# Nanobody mutations at the surface of a bacterial four-helix bundle

The target is a bacterial four-helix bundle protein, possibly one domain of a longer chain.

Target sequence: MDADEFKNRTRTFAIRVIRLVEALPKNQTAKVIGNQLLRCGTSVGANYRASCRAKSPADFIAKMAIVEEECDESIYWMELIAEAGLMNEKRLTDLKNEANEILSMVVASIKTARSRK

Starting nanobody (VHH): QVQLQESGGGLVQAGGSLRLSCTTSGFTVIFYDMSWFRQAPGEEREFVGAIDGLSDTTDYADSVEGRFTISRDNAKNTFYLQMNSLKTEDTAVYYCARVKMTKDLRATVSDADVWGQGTQVTVSS

Predicted starting complex, target first:
């Protein structure tokens, strides 16, 4: 998967997170958890774009580590949303699977970059 | 331009089957839920079933559960309503709709922001 394809994939993920957060109930718990998911889910693509402009291999690895962190955090907030009954778990399954696939690709990219020194 | 176009309606004998299609354009379908509604003469539009934009999960009105199946073909930007074991009370104009997401999949008429033109299904005894 090339950089342009991954930029598009992470942007689509961000839009899906936005739609999910907009569908949450209007209560304080949903607002707090939804804001956390919104921040990290949209930051995955933003930080990936930043890694594409990295000044060095070390800079790339550092920026991709942020992408990894934001992606993993997105999964955590989606899990809490289901467990707290804020959204039906079935509605979250595909987005969680996509987050896990993105996470796997980011981890693999970091591993490759580290092996090149 | 967002557009929905139903097709596949017609006359069918009770106990028969029919498959409706809803072709979409002008939007990315995975960002929305898609629903089928129907309207019999002199009645309000009623929910028939929906398919989740975030997963392949479906939900159906009690009156059609077990007889109707919704599916999609993303390569063709098309949603389907497979109607089996048709009854005369299934006679209606069938509409596909793009709906806003809520925590549950079941939709109301007010949840729909784009409608197709409708296709007539007539079930004879």
């Amino acid at each position: 998967m090339d950089a342009d394809e991954f930029k598009n994939r992470t942007r689509t993920f961000a839009i899906r997170v936005i739609r999910l957060v907009e569908a949450l109930p209007k209560n304080q718990t949903a607002k707090v958890i939804g804001n956390q998911l919104l921040r990290c889910g949209t930051s995955v693509g933003a930080n990936y774009r930043a890694s594409c402009r990295a000044k060095s291999p070390a800079d790339f690895i550092a920026k991709m580590a942020i992408v990894e962190e934001e992606c993993d955090e997105s999964i955590y907030w989606m899990e809490l949303i289901a467990e707290a009954g804020l959204m039906n778990e079935k509605r979250l399954t595909d987005l969680k699977n996509e987050a896990n696939e993105i996470l796997s690709m980011v981890v693999a990219s970091i591993k490759t970059a580290r092996s090149r020194k | 331009q967002v557009q929905l176009q139903e097709s596949g309606g017609g006359l069918v004998q009770a106990g028969g089957s029919l498959r409706l299609s809803c072709t979409t354009s002008g939007f990315t379908v995975i960002f929305y839920d898609m629903s089928w509604f129907r309207q019999a003469p002199g009645e309000e539009r009623e929910f028939v079933g929906a398919i989740d934009g975030l997963s392949d999960t479906t939900d159906y009105a009690d009156s059609v559960e077990g007889r109707f199946t919704i599916s999609r073909d993303n390569a063709k930007n098309t949603f389907y309503l497979q109607m089996n074991s048709l009854k005369t009370e299934d006679t209606a104009v069938y509409y596909c709709a793009r709906v806003k997401m809520t925590k549950d999949l079941r939709a109301t008429v007010s949840d729909a922001d784009v409608w197709g033109q409708g296709t007539q299904v007539t079930v004879s005894s």

The site spans a helical stretch of the target from T12 to A23, the loop from G85 to N88, and the following helix through L95. Numbering is sequential along each chain rather than following an antibody scheme. All structures and outcomes here are computed predictions, and real binding may differ.

## 1. K103I

K103 lies in CDR3, with unknown contacts because the starting design has no reliable pose. Taken alone, the K103I mutant is predicted to bind less tightly than the start. It also lacks a clear pose, so contacts cannot explain the loss.

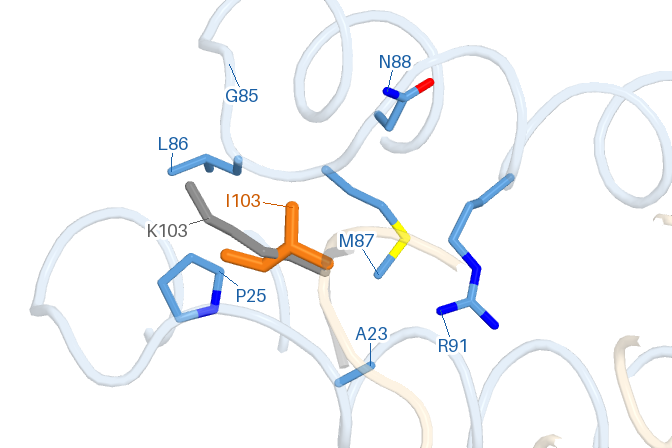
K103I near target M87 and N88, with the old side chain gray, the new one orange and target residues blue. Dashes in these pictures mark polar contacts in a single prediction; the description keeps to bonds found in a majority of the models.

## 2. F31I

F31, in CDR1, likewise has no assignable partners. The F31I mutant's computed binding underperforms the running best. Its placement stays uncertain, leaving only a hint that the aromatic ring matters.

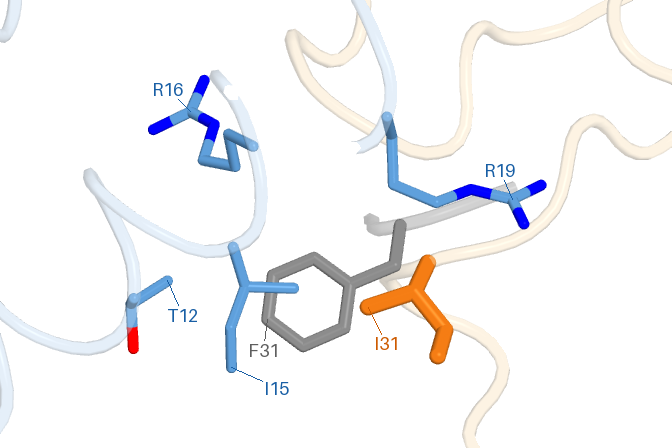
F31I beside target T12, I15, R16 and R19.

## 3. T102W and D104Q

These mutations enlarge one CDR3 residue and neutralize another, neither with known contacts. Under the pair, the interface is expected to become weaker. No dependable pose emerges, and their effects cannot be separated.

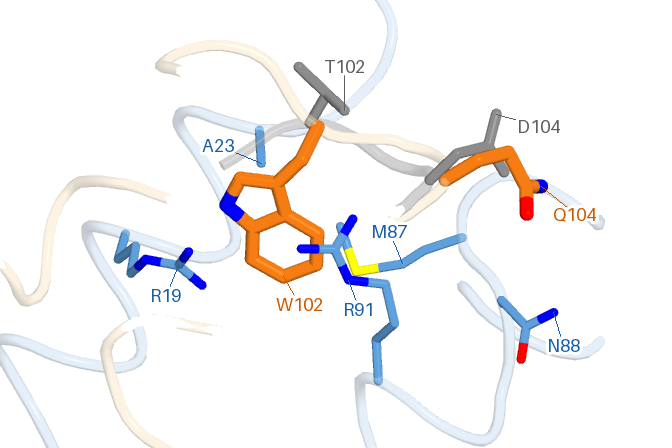
T102W and D104Q near target R19, N88 and R91.

## 4. Y32A

Y32A removes a CDR1 ring whose contacts are undefined. Calculations indicate that it is roughly neutral toward complex formation. The pose remains unresolved, and the start is still the running best.

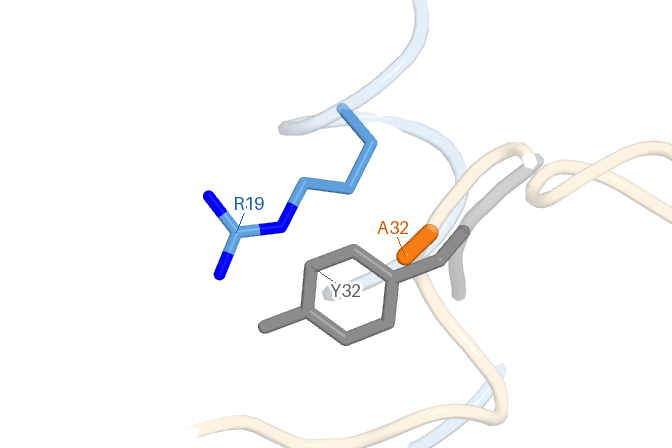
Y32A beside target R19.

## 5. T57F

T57 is a small polar CDR2 residue with no established partner. With T57F included, the binder is predicted to outbind the running best, and the mutation is kept. A credible pose now appears, with F57 against target K90 and R91. Their long aliphatic stems probably give the ring a nonpolar surface to cover.

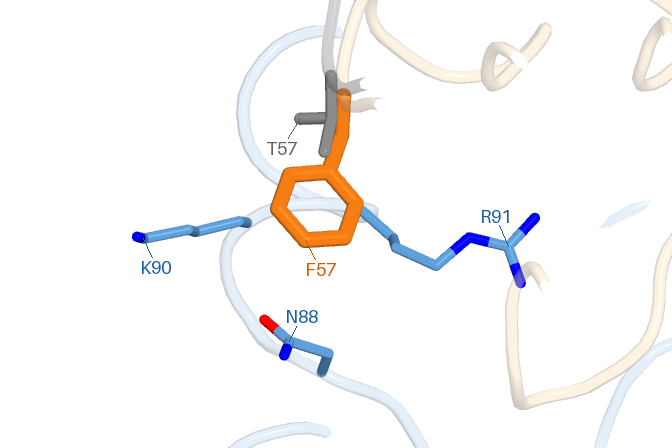
T57F with target N88, K90 and R91.

## 6. I30A and V99T

I30 in CDR1 rests against target R16, while V99 in CDR3 has no lasting target contact. Taken together, I30A and V99T are predicted to tighten binding over the running best, and both are carried forward.

A30 makes a backbone hydrogen bond to target R16, and T99 stays out of steady contact. Binder F31, Y32 and L54 settle against target R19. Meanwhile, binder D52 loses its packing with target R91, and binder L54 and S55 lose hydrogen bonds to target R16 and K90, respectively. A smaller residue 30 may let CDR1 seat better, but neither mutation is tested alone.

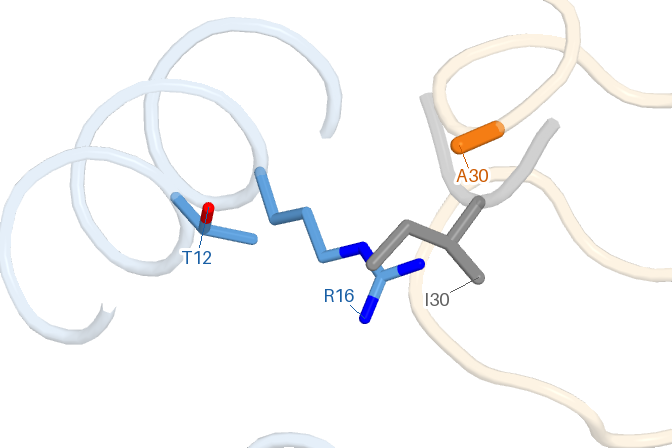
I30A beside target T12 and R16.

## 7. V29F

V29 in CDR1 makes no consistent target contact. The V29F mutant's modelled binding falls far below the running best. F29 finds no steady partner either, but binder A30 loses its bond to target R16, and binder F31 its hold on target R19, while binder F57 and M101 gain contacts. The added bulk may distort CDR1.

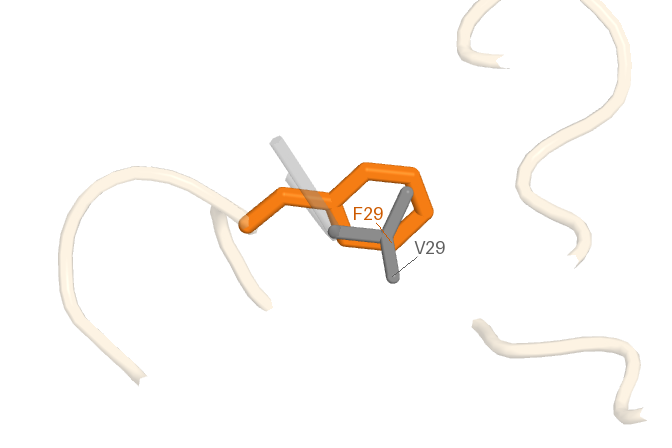
V29F, with the old binder laid onto the new pose.

## 8. D104Q

D104 in CDR3 hydrogen-bonds to target N88. Under D104Q, the predicted interface becomes neither clearly stronger nor weaker, so D104 stays. Q104 lies against target N88 instead, suggesting that neither the charge nor that bond is essential.

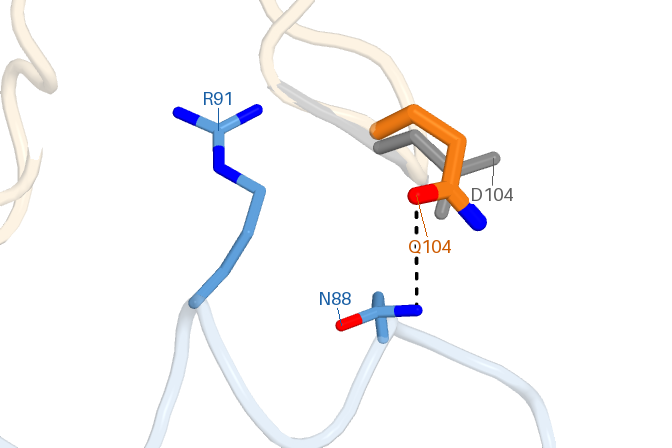
D104Q beside target N88 and R91.

## 9. G53D

G53 in CDR2 only grazes target R16 and R91. Calculations indicate that G53D strongly disfavors complex formation. D53 forms a salt bridge with target R16 and binder M101 gains contacts, but binder F31, Y32 and L54 lose interactions with target R19. Making room for a side chain apparently costs more than the charge pair returns.

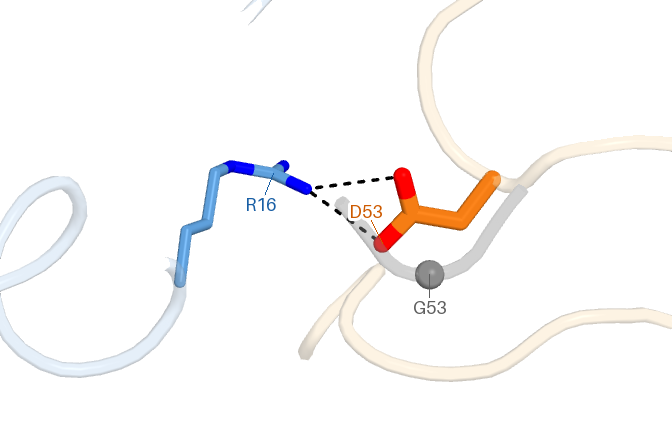
G53D beside target R16.

## 10. T102V

T102 in CDR3 makes a backbone hydrogen bond to target R91. With T102V included, the binder is expected to underperform the running best. V102 retains the bond, so the contacts do not explain the result. Since the shapes are similar, threonine's hydroxyl may help the loop's conformation or solvation.

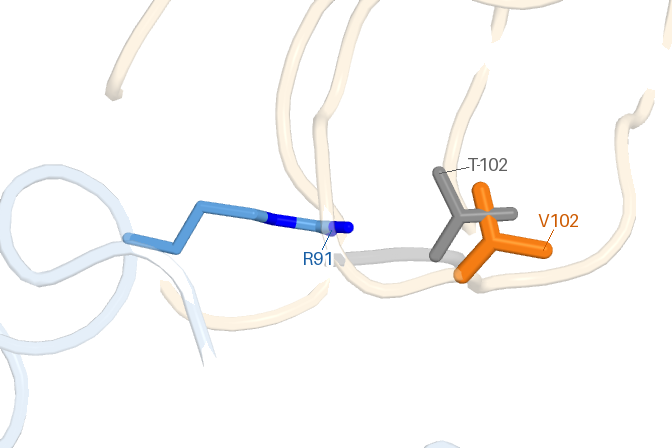
T102V beside target R91.

## 11. S55G

S55 in CDR2 sits against target D94. Taken alone, the S55G mutant is predicted to bind less tightly than the running best. G55 hardly reaches that residue, and binder D52 pairs with target R16 while approaching the like charge of target D94. Binder F31 and Y32 also lose packing. Serine may steady a loop that glycine leaves too flexible.

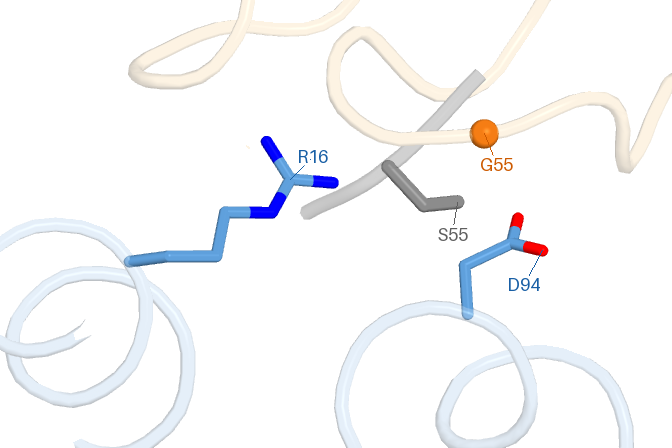
S55G with target R16 and D94.

## 12. D33Y

D33 in CDR1 forms a salt bridge with target R91. The D33Y mutant's computed binding trails the running best by a wide margin. The binder can no longer be placed reliably, plausibly because tyrosine both removes the charge pair and crowds the site.

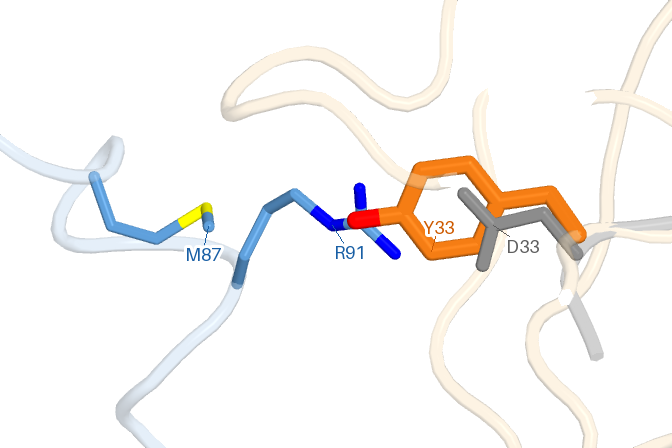
The D33Y mutant laid onto the earlier design's pose, near target M87 and R91.

## 13. F31Y and M101W

F31 in CDR1 contacts target T12, I15, R16 and R19, with a backbone hydrogen bond to the last. M101 in CDR3 meets target R19 and A23. Taken together, F31Y and M101W are predicted to leave binding far weaker than in the running best. No trustworthy pose remains. Either larger side chain could overfill its space.

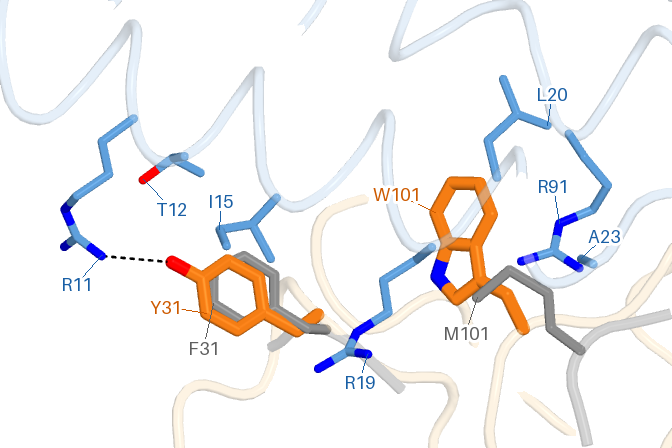
F31Y and M101W near target T12, I15, R19 and A23.

## 14. Y32F and G53Y

Y32 in CDR1 leans on target R19, and G53 in CDR2 brushes target R16 and R91. The double mutant's modelled binding greatly underperforms the running best. Y53 meets target R16, but F32 has no stable contact, and binder A30 and F31 lose their backbone hydrogen bonds. The resemblance to G53D suggests crowding at position 53, though Y32F may contribute.

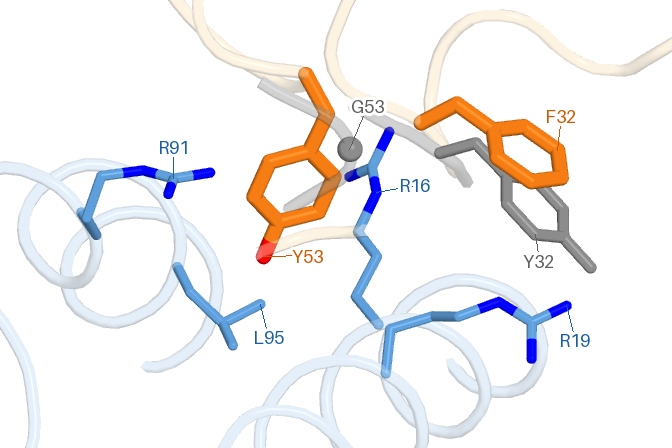
G53Y and Y32F with target R16, R19, R91 and L95.

## 15. K103F

K103 in CDR3 hydrogen-bonds to the backbone of target G85, touches target L86 and M87, and bonds backbone to backbone with target N88. Under K103F, the interface is expected to become stronger, and this mutant becomes the running best.

F103 gives up the bond to target G85 but lies along the target loop from G85 to N88, keeping the backbone pairing. Binder G53 also gains a backbone hydrogen bond to target R16. A broad, flat ring probably covers this loop better than lysine. Hydrophobicity alone may not suffice, given K103I, although that mutant had a different background.

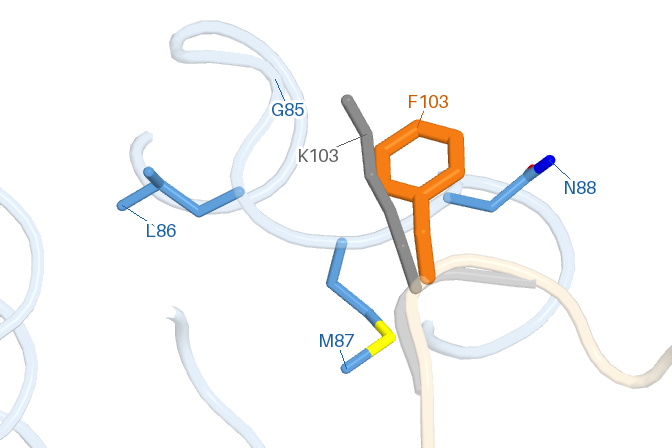
K103F with target G85, L86, M87 and N88.

## 16. F103S

F103 covers the target loop and pairs with its backbone at N88. Calculations indicate that F103S heavily disfavors complex formation. S103 makes only glancing contacts, and the hydrogen bonds from binder G53 to target R16 and binder D104 to target N88 disappear. Serine seems too small to hold CDR3 against the loop.

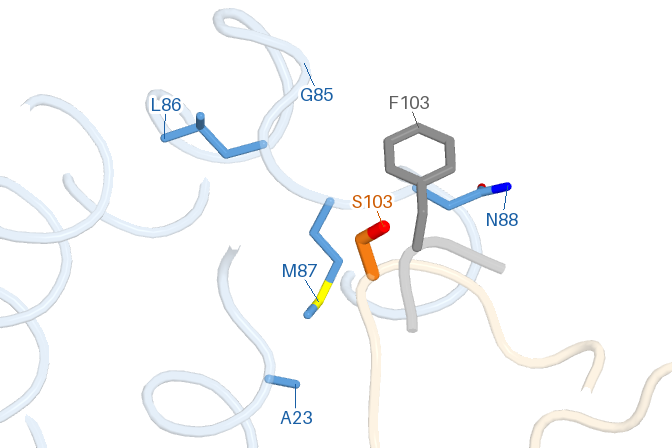
F103S near target A23 and G85 through N88.

## 17. Y32F and L105G

Y32 in CDR1 rests on target R19, and L105 in CDR3 on target R91. With Y32F and L105G included, the binder is predicted to fall far short of the running best. Its pose becomes uncertain. Lost leucine packing, a looser CDR3 or the missing tyrosine hydroxyl could each contribute.

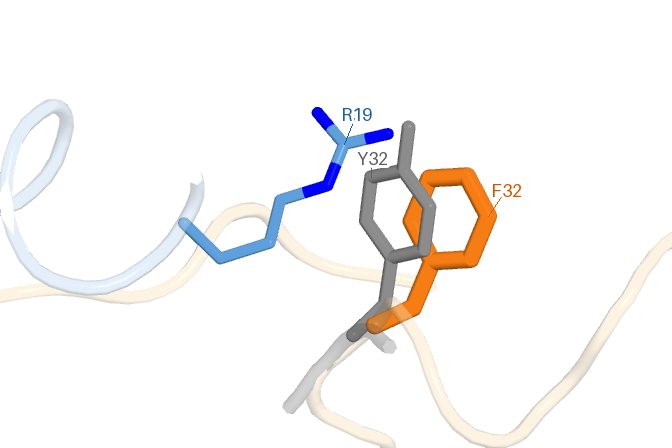
Y32F beside target R19.

## 18. T102F and L105Y

Both CDR3 residues engage target R91, T102 by a backbone hydrogen bond and L105 by packing. Taken together, T102F and L105Y are expected to make binding much weaker than in the running best. No clear pose survives. The rings may crowd the arginine, but neither can be singled out.

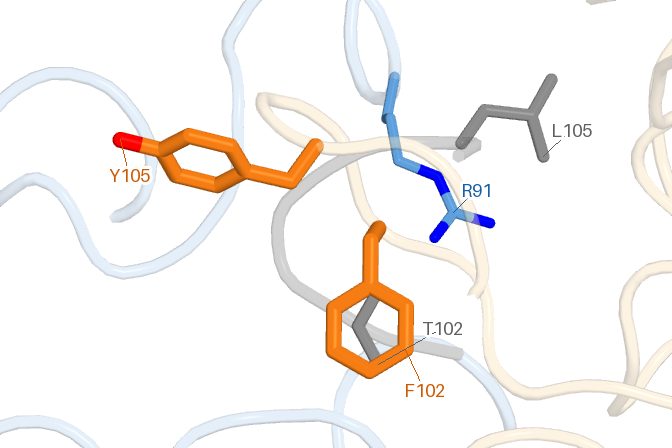
The T102F and L105Y mutant laid onto the earlier design's pose, beside target R91.

## What this target wants from a binder

The best design overall is mutant 15, carrying I30A, T57F, V99T and K103F. Its predicted binding is far better than the start's, and its interface is modelled with confidence.

Final sequence: QVQLQESGGGLVQAGGSLRLSCTTSGFTVAFYDMSWFRQAPGEEREFVGAIDGLSDFTDYADSVEGRFTISRDNAKNTFYLQMNSLKTEDTAVYYCARTKMTFDLRATVSDADVWGQGTQVTVSS

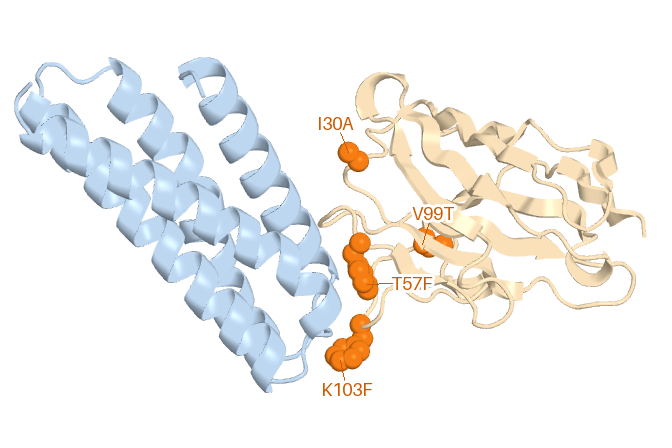
The final complex, with the target pale blue, the binder pale orange and side chains that differ from the start as orange spheres.

The predictions favor a binder that surrounds the target's R16, R19 and R91. Target R16 takes backbone hydrogen bonds from binder A30 and G53, although binder framework residue R72 brings a like charge close. Target R19 takes a backbone bond from binder F31 and packing from Y32, L54 and M101. Target R91 forms salt bridges with binder D33 and D52, takes backbone bonds from T102 and D104, and supports L105.

The clearest computed gains come from phenylalanine at binder position 57, against target K90, and at 103, along the target loop. The predictions also favor phenylalanine at binder position 31, aspartate at 33, glycine at 53, small polar residues at 55 and 102, and A30 with T99 as a pair. Position 104 tolerates glutamine.

They disfavor a bulky ring at binder position 29, a side chain at 53 even when it offers a salt bridge, and shrinking 55 or 103. The paired mutations at 31 and 101, 32 and 105, and 102 and 105 are also predicted to be costly, though their individual effects remain unresolved.